The target was the N-terminal domain of a TnsA endonuclease from Actinomycetes; TnsA proteins are known as DNA-cutting components of Tn7-type transposition systems. The binder was a minibinder, a single small protein of 67 residues.

Target sequence: MVSTGLQVGFESLQEAKLLLALDFLGGIATLLCQPFWLHFVTPDGAVKHAPDVLVITTTGTWLIDVRPQGRIGAEDRVKFAATAEVALACGWRYLVVAGWRQQVMTTLDGISSQRRSSSDPLELRPLILDRTRSGPCSFGTLVSGTIAPAVARAQLLHLLWWRRAGVDLARPLTDDSIIYPGEEDGR

Starting binder sequence: MDFLAILEILAKPRRFLLQFFKKNGISKKIEIVLTEQAQKYLKKNSKKGDKEDKIIKSLKKNFKVKF

A model of the two together, with the target as the first chain:
């Protein structure tokens, strides 16, 4: 589970989705939640804003805010513009996440249950990986015919989370889901 | 696949233009106030050109920074 200072509450659900997405992406050297406040003045008065996260990746440093598209008003645009100014001055990138692809996040959340499983005493991960080398194959087929099908299911979810195998996240994950050979991207 | 490409698969990201900021009369003096958690992290990881030192140096180079 992501443990980087996430606070319980309604707004924290959007931040939890961001942290889950960042964990899935991998390659993150540093993650700072609400690293600093920007304080500045507009004609309408003093404004302050804290970016949701600062992330250092192999491709650079990012500031990220999460704000659902329907909730972005004039005050938010002023805050985002100021944050973009800070990012530009520092040589960082800035992004506002304006929404989540709902089914994708639902499927990803389901897969995440096995992200931290580190042991494979029955050596089912190599078996499953070997089966994917022949090309796309259904989830059910990949885990069938093993000595422990339920354990094999957990191991396949682990492989999907770490992108050792792939699946269309935009669809619900079922035994009929097609599993693709994965990329050998590092984490 | 890079960071932005994967994020676009998961989400609907937006970028904001600096020109909007200038045209709305936003103050040119932005002050930065580090949070307690960032200060703790920087204390733990400070010294010698690590990436966190570069963050603080970039902020101080461009903005007034308070703790």

The target site combined a greasy surface with exposed strand edges. Its strands supplied Leu32, Phe36, Leu38, Phe40, Leu54, Ile56, Trp62, Ile64, Leu95 and Val97, while its helices added Leu22, Leu25, Ala81, Ala82, Glu85, Val86 and Ala89. A loop at target Ala98, Gly99, Trp100 and Arg101 offered backbone groups for hydrogen bonding.

The starting binder met this surface with several elements. Its first helix lay near target Leu25, Trp62 and Arg101. A long loop followed, and then a short strand, in which binder Glu31 and Val33 paired through their backbones with target His39 and Trp37. Its last helix covered target Ile56, Trp92 and Ala89.

All structures and outcomes below were computed, not measured in a laboratory. Each design was compared with the best one so far, called the reference, which was replaced only when a design scored above it.

## Design 1: L34P + F63Y

This design scored level with the reference, which was kept. Binder Leu34, in the strand, had only grazed target Pro35 and Phe36, and Pro34 did the same. Near the binder's C-terminal end, Phe63 had rested against target Val86 and Ala89. Tyr63 kept both contacts and added a side-chain hydrogen bond to the backbone of target Glu85, while binder Phe21 lost its contact with target Ala81. Tyrosine is still aromatic, which probably explains why the greasy contacts survived.

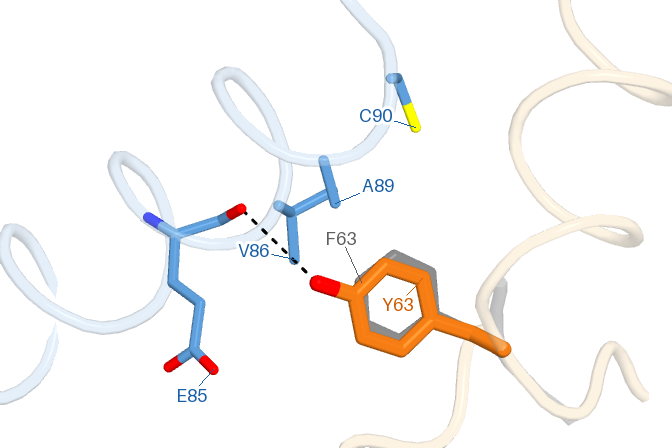
Close-up of F63Y, with the old side chain in gray, the new one in orange and the target's Glu85, Val86, Ala89 and Cys90 in blue. These views use one predicted model apiece and draw its polar contacts as dashes; the discussion ignores those that don't recur across predictions.

## Design 2: T35Y + L59Q

The modelled interface deteriorated severely, and the reference stayed in place. Binder Thr35, just after the strand, had used its side chain to hydrogen-bond to the backbone of target Gln34 and Pro35, and its own backbone had paired with target Pro35. Binder Leu59, in the last helix, had sat against target Phe36 and Trp92. With both substitutions in place, the prediction no longer placed the binder reliably, so no new contacts can be read. A bulky ring at 35 and a polar side chain at 59 both looked poorly matched to these surroundings, but the design could not show which did the damage.

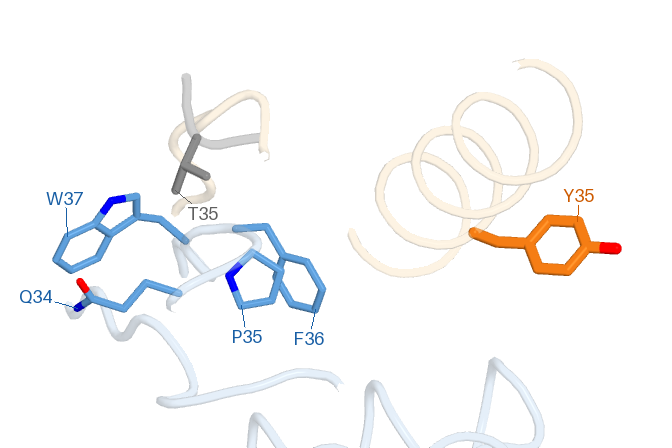
Close-up of T35Y, with the variant laid onto the earlier design's pose, beside the target's Gln34, Pro35, Phe36 and Trp37.

## Design 3: E52D

There was no real change in score, and the reference stood. Binder Glu52, in the last helix, had hydrogen-bonded to target Thr30, and Asp52 did so too. Two small contacts appeared elsewhere, from binder Leu34 to target Phe36 and from binder Ser58 to target Trp92. Aspartate is shorter but carries the same negative charge, which probably let it fill the same role.

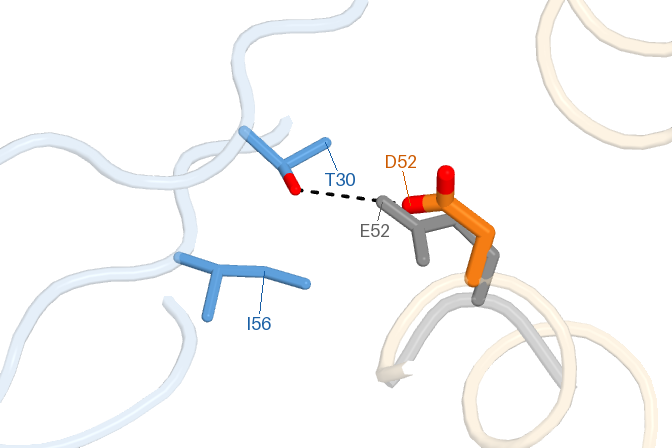
Close-up of E52D beside the target's Thr30 and Ile56.

## Design 4: S58Q

Again the score matched the reference, which was retained. Binder Ser58, on the last helix, had touched target Cys90, and the longer Gln58 touched it as well. Binder Leu42 also gained a contact with target Leu32. The extra length seems to have found no new partner at this position, in keeping with the flat result.

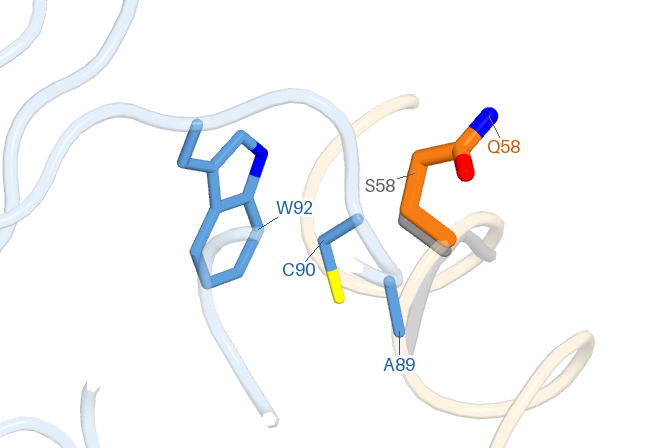
Close-up of S58Q beside the target's Ala89, Cys90 and Trp92.

## Design 5: I30W

This substitution left the score about where it was, so the reference did not change. Binder Ile30, just before the strand, had lain against target Leu38, Ala82, Glu85 and Val86. Trp30 held all four and reached target Phe40 too. Elsewhere, binder Leu7 gained target Val97 while binder Val33 lost its side-chain contact with target His39. The larger ring evidently fitted, but its one extra contact was probably too small a gain to matter.

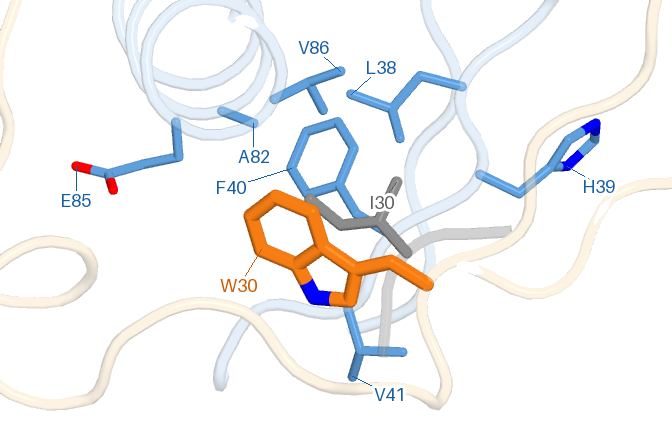
Close-up of I30W beside the target's Leu38, His39, Phe40, Val41, Ala82, Glu85 and Val86.

## Design 6: F20Y + F21L

The pair scored level with the reference, and neither substitution was carried forward. In the binder's long loop, Phe20 had covered target Arg77; Tyr20 only brushed target Arg77 and Ala81. Next to it, Phe21 had contacted target Ala81, Ala82 and Glu85, and Leu21 kept the first and last of these. The lost contacts were perhaps too marginal to count, though a small gain from one substitution could have hidden a small loss from the other.

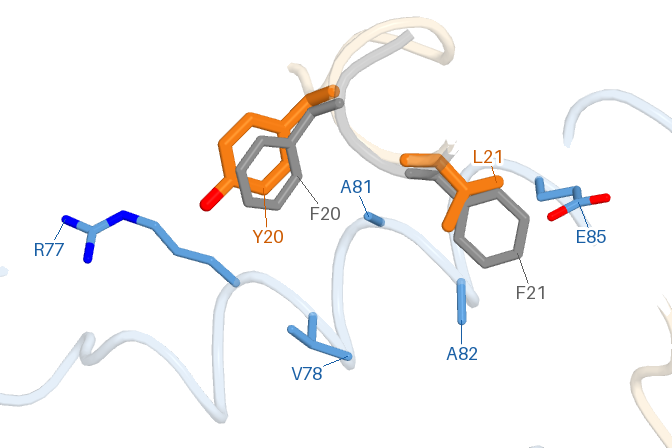
Close-up of F20Y and F21L beside the target's Arg77, Val78, Ala81, Ala82 and Glu85.

## Design 7: F3L + R14K

This design scored above the reference and replaced it, so both substitutions were carried forward. In the first helix, binder Phe3 had spread over target Leu22, Leu25, Thr57, Trp62 and Ile64; Leu3 touched target Leu25, Trp62 and Leu95. In the loop, binder Arg14 had bonded to target Gln69, paired through its backbone with target Val96 and touched target Ala98, whereas Lys14 made no steady contact. Both positions therefore lost contacts, but the first helix gained some: binder Leu4 met target Trp62, and binder Leu7 met target Val97 and Trp100. A smaller side chain at 3 may have let the helix settle closer, though the two substitutions were never tested apart.

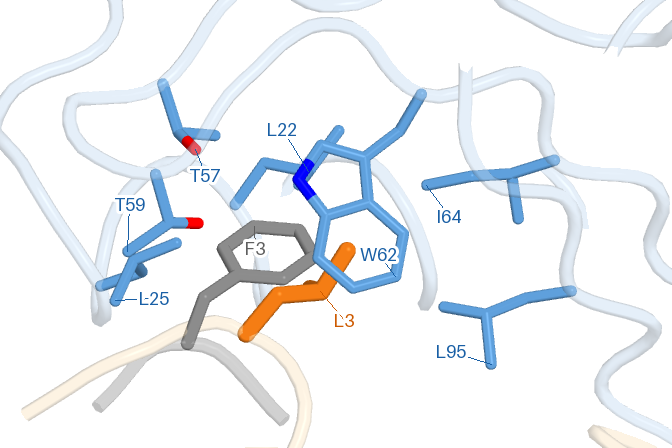
Close-up of F3L beside the target's Leu22, Leu25, Thr57, Thr59, Trp62, Ile64 and Leu95.

## Design 8: K12R + N62S

Measured against the new reference, this design came out even, and the reference was kept. Binder Lys12, just after the first helix, had paired through its backbone with target Gly99 and touched target Gly99 and Trp100. Arg12 paired with target Ala98 and Gly99, and its side chain also bonded to the backbone of target Trp100, but its positive charge sat close to that of target Arg101. In the last helix, binder Asn62 had used its side chain to bond to the backbone of target Ala89; Ser62 merely grazed that residue. A few loop contacts shifted too, with binder Ser27 now pairing with target Val41. The new bond at 12 may have been offset by the repulsion between like charges.

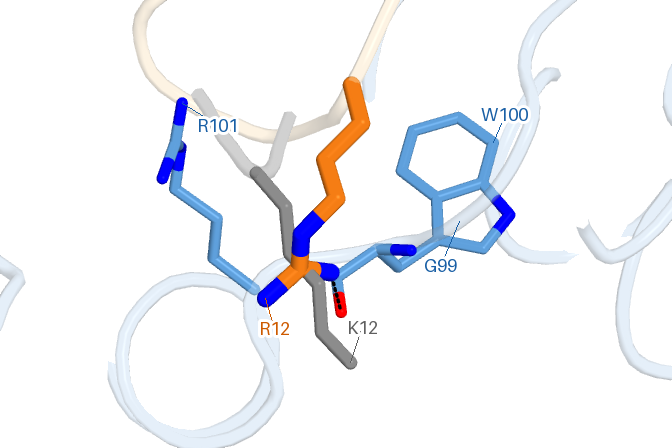
Close-up of K12R beside the target's Gly99, Trp100 and Arg101.

## Design 9: K51L

Neither better nor worse, this design left the reference standing. Binder Lys51, at the start of the last helix, had lain along target Ile56. Leu51 only skimmed target Thr30 and Ile56. In the loop, binder Ile26 gained target Val78, and binder Ser27 swapped target Glu85 for target Val41. Leucine is greasy but shorter than lysine, which may be why it gained nothing from target Ile56.

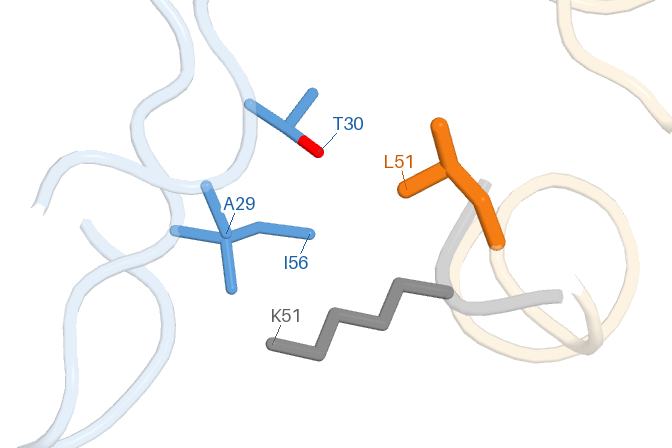
Close-up of K51L beside the target's Ala29, Thr30 and Ile56.

## Design 10: I26R + E52D

The score did not move appreciably, and the reference remained. Binder Ile26, in the long loop, had touched target Phe40, while Arg26 had no steady partner on the target. Asp52 again kept the hydrogen bond to target Thr30 and now lay against it as well. Binder Phe20 gained target Ala81. The contact between binder Ile26 and target Phe40 was probably worth little, unless Asp52 compensated for its loss.

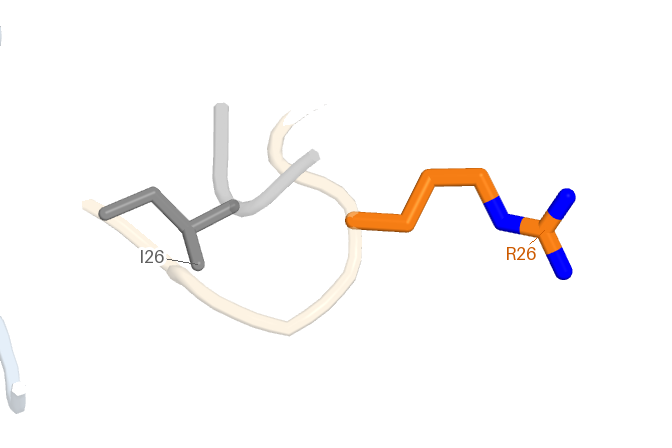
Close-up of I26R, with the old binder laid onto the new pose; no target residue is close enough to be drawn.

## Design 11: N62D

This single substitution also scored level, and the reference was unchanged. Asp62 still touched target Ala89 but lost the side-chain hydrogen bond that binder Asn62 had made to its backbone. Elsewhere, binder Phe20 gained target Arg77 and Ala81, and binder Leu59 gained target Cys90, while binder Leu4 lost target Trp62 and binder Ile55 lost target Ile56. As with Ser62 earlier, losing this bond carried no visible penalty, so it probably contributed little to the score.

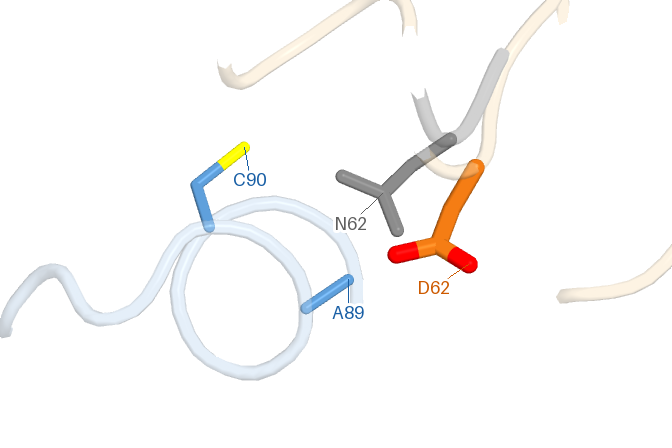
Close-up of N62D beside the target's Ala89 and Cys90.

## Design 12: F16V

The modelled interface improved, and F16V joined F3L and R14K in a new reference. In the previous reference, binder Phe16, in the loop after the first helix, had only grazed target Val96 and Ala98. Val16 settled against target Leu95. Nearby, binder Leu17 gained target Ala98 and binder Phe20 gained target Ala84 and Leu95, at the cost of binder Leu4's contact with target Leu95. The smaller side chain probably let this stretch of loop fit more closely.

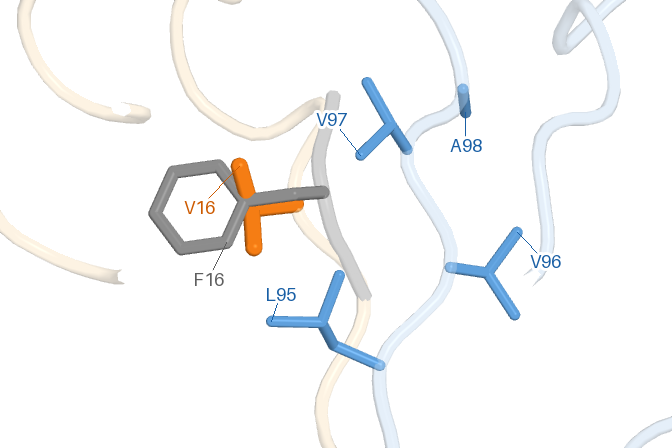
Close-up of F16V beside the target's Leu95, Val96, Val97 and Ala98.

## Design 13: E31I

This design scored below the reference, which was kept. Binder Glu31, in the strand, had paired through its backbone with target His39, and Ile31 preserved that pairing. The losses lay elsewhere: binder Leu3 and Leu18 each lost target Leu95, and binder Ile9 lost its backbone hydrogen bond to target Arg101. Nothing in the contacts at position 31 itself explains the drop.

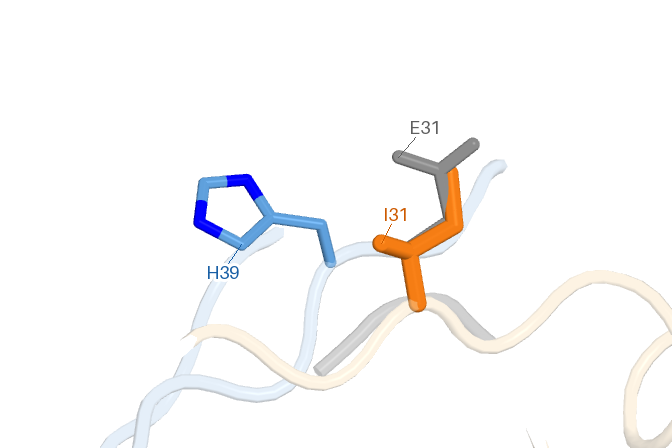
Close-up of E31I beside the target's His39.

## Design 14: L17I + I26K

Here too the score fell below the reference, and neither substitution was adopted. Binder Leu17, in the loop, had paired through its backbone with target Val96 and covered target Val96 and Ala98; Ile17 held none of this steadily. Lys26 lost the contact binder Ile26 had made with target Phe40. In the first helix and the turn after it, binder Leu4 lost target Trp62, Leu7 lost target Leu95 and Pro13 lost target Arg101, against small gains by binder Asp2, Leu3 and Phe21. Since I26R had lost the same contact without penalty in an earlier design, L17I is the likelier culprit, but it was not tested alone.

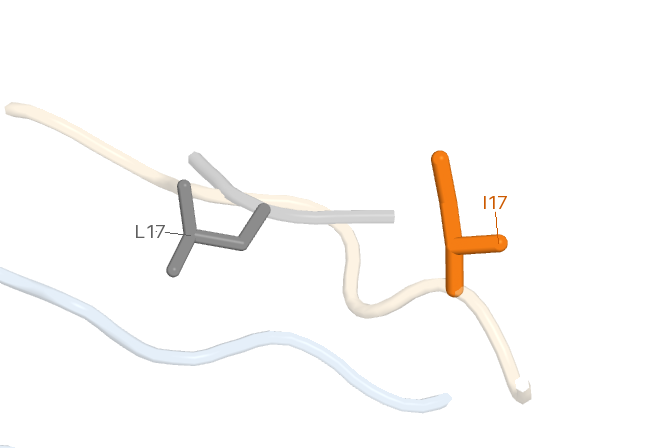
Close-up of L17I, with the old binder laid onto the new pose; no target residue is close enough to be drawn.

## Design 15: I55V

The result was a tie, and the reference stayed. Binder Ile55, in the last helix, had touched target Leu54, Ile56 and Trp92. Val55 kept target Leu54 and Trp92 but no longer reached target Ile56. Valine is just as greasy and only slightly smaller, which probably limited the cost.

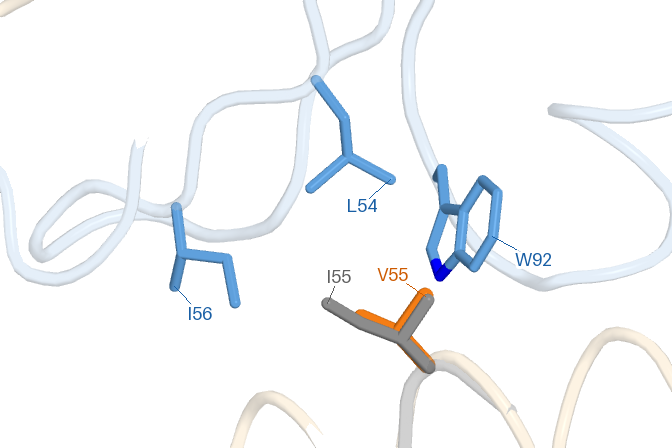
Close-up of I55V beside the target's Leu54, Ile56 and Trp92.

## Design 16: L7M + E31I

The modelled interface deteriorated, and the reference was retained. Binder Leu7, in the first helix, had met target Leu95, Val97 and Trp100; Met7 kept all but target Val97. Ile31 again preserved the backbone pairing with target His39. Binder Lys12 lost target Trp100 and Arg101, and binder Pro13 lost target Arg101, while binder Leu3 and Phe21 made small gains. Because E31I had already scored lower alone, it may account for the drop, leaving the effect of L7M unknown.

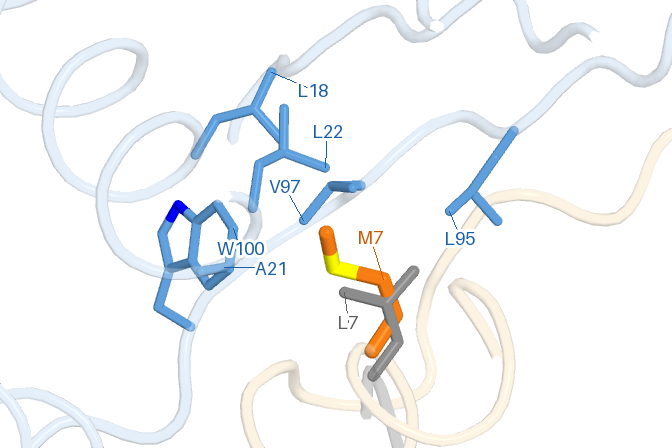
Close-up of L7M beside the target's Leu18, Ala21, Leu22, Leu95, Val97 and Trp100.

## Design 17: Q37Y

This substitution scored below the reference and was not kept. Binder Gln37, in the second helix, had used its side chain to hydrogen-bond to the backbone of target Cys33 and Gln34. Tyr37 lay against target Leu32 instead and made neither bond. Farther away, binder Lys12 lost target Trp100 and Arg101, and the contacts of binder Leu3 and Leu4 were reshuffled. The lost hydrogen bonds probably outweighed the new greasy contact.

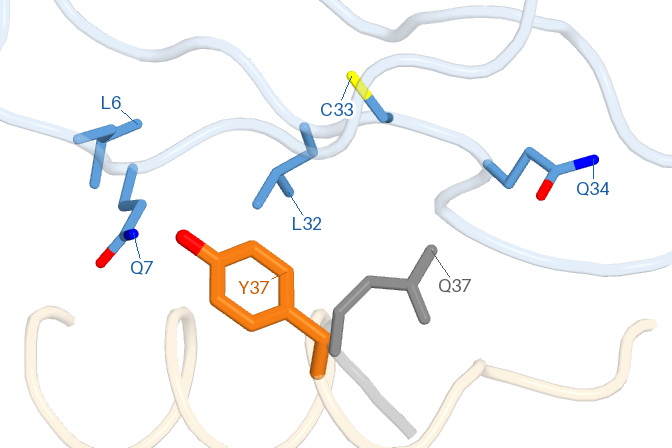
Close-up of Q37Y beside the target's Leu6, Gln7, Leu32, Cys33 and Gln34.

## Design 18: L3I

The score held level, and the reference was kept. Binder Leu3 had touched target Leu25, Trp62, Ile64 and Leu95. Ile3 kept target Trp62 and Ile64, gained target Thr57 and lost the other two, while binder Gln37 lost its bond to the backbone of target Cys33. The two side chains are equally greasy and similar in size, which probably explains the small effect.

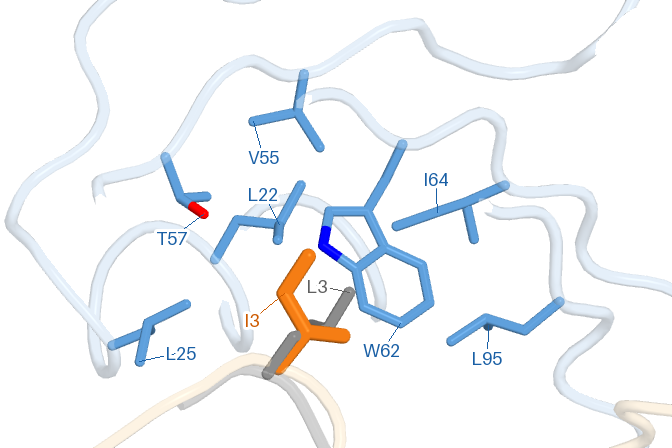
Close-up of L3I beside the target's Leu22, Leu25, Val55, Thr57, Trp62, Ile64 and Leu95.

## The best design

The best design overall was the last reference, the starting binder with F3L + R14K + F16V. It scored far above the start, and its interface was predicted with confidence.

Final binder sequence: MDLLAILEILAKPKRVLLQFFKKNGISKKIEIVLTEQAQKYLKKNSKKGDKEDKIIKSLKKNFKVKF

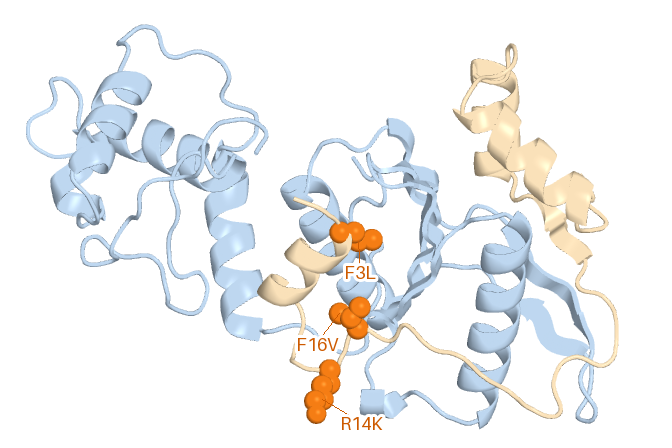
The whole final complex, with the target in pale blue, the binder in pale orange and the side chains that differ from the start as orange spheres.

## What this target wants from a binder

The predictions favored a compact, greasy first helix. Binder positions 3, 4 and 7 faced target Leu25, Trp62, Leu95, Val97 and Trp100. At 3, leucine and isoleucine scored alike; phenylalanine belonged to a lower-scoring design, though R14K changed along with it. The clearest lesson came from position 16, where valine alone outscored phenylalanine beside target Leu95. Leucine is the safer choice at 17, with the doubt that L17I was tested only alongside I26K.

Around the strand, the predictions favored keeping the backbone pairing with target Trp37 and His39, and keeping glutamate at 31, although the contacts do not say why. Position 37 needed a side chain able to hydrogen-bond to the backbone of target Cys33 and Gln34, as glutamine did and tyrosine did not. Threonine at 35 and leucine at 59 are best left alone, since changing both was the costliest step, with the blame unassigned.

Other positions were forgiving. An acid at 52 kept the bond to target Thr30, and either isoleucine or valine served at 55. Positions 30, 51, 58 and 62 each accepted a substitution without a clear change in score. The things to avoid, then, are bulk where the loop runs close to target Leu95, and the loss of side-chain hydrogen bonds to the target's exposed backbone near Cys33 and Gln34. A longer list of contacts is not a reliable goal in itself: F3L + R14K gave up several at the substituted positions and still scored higher.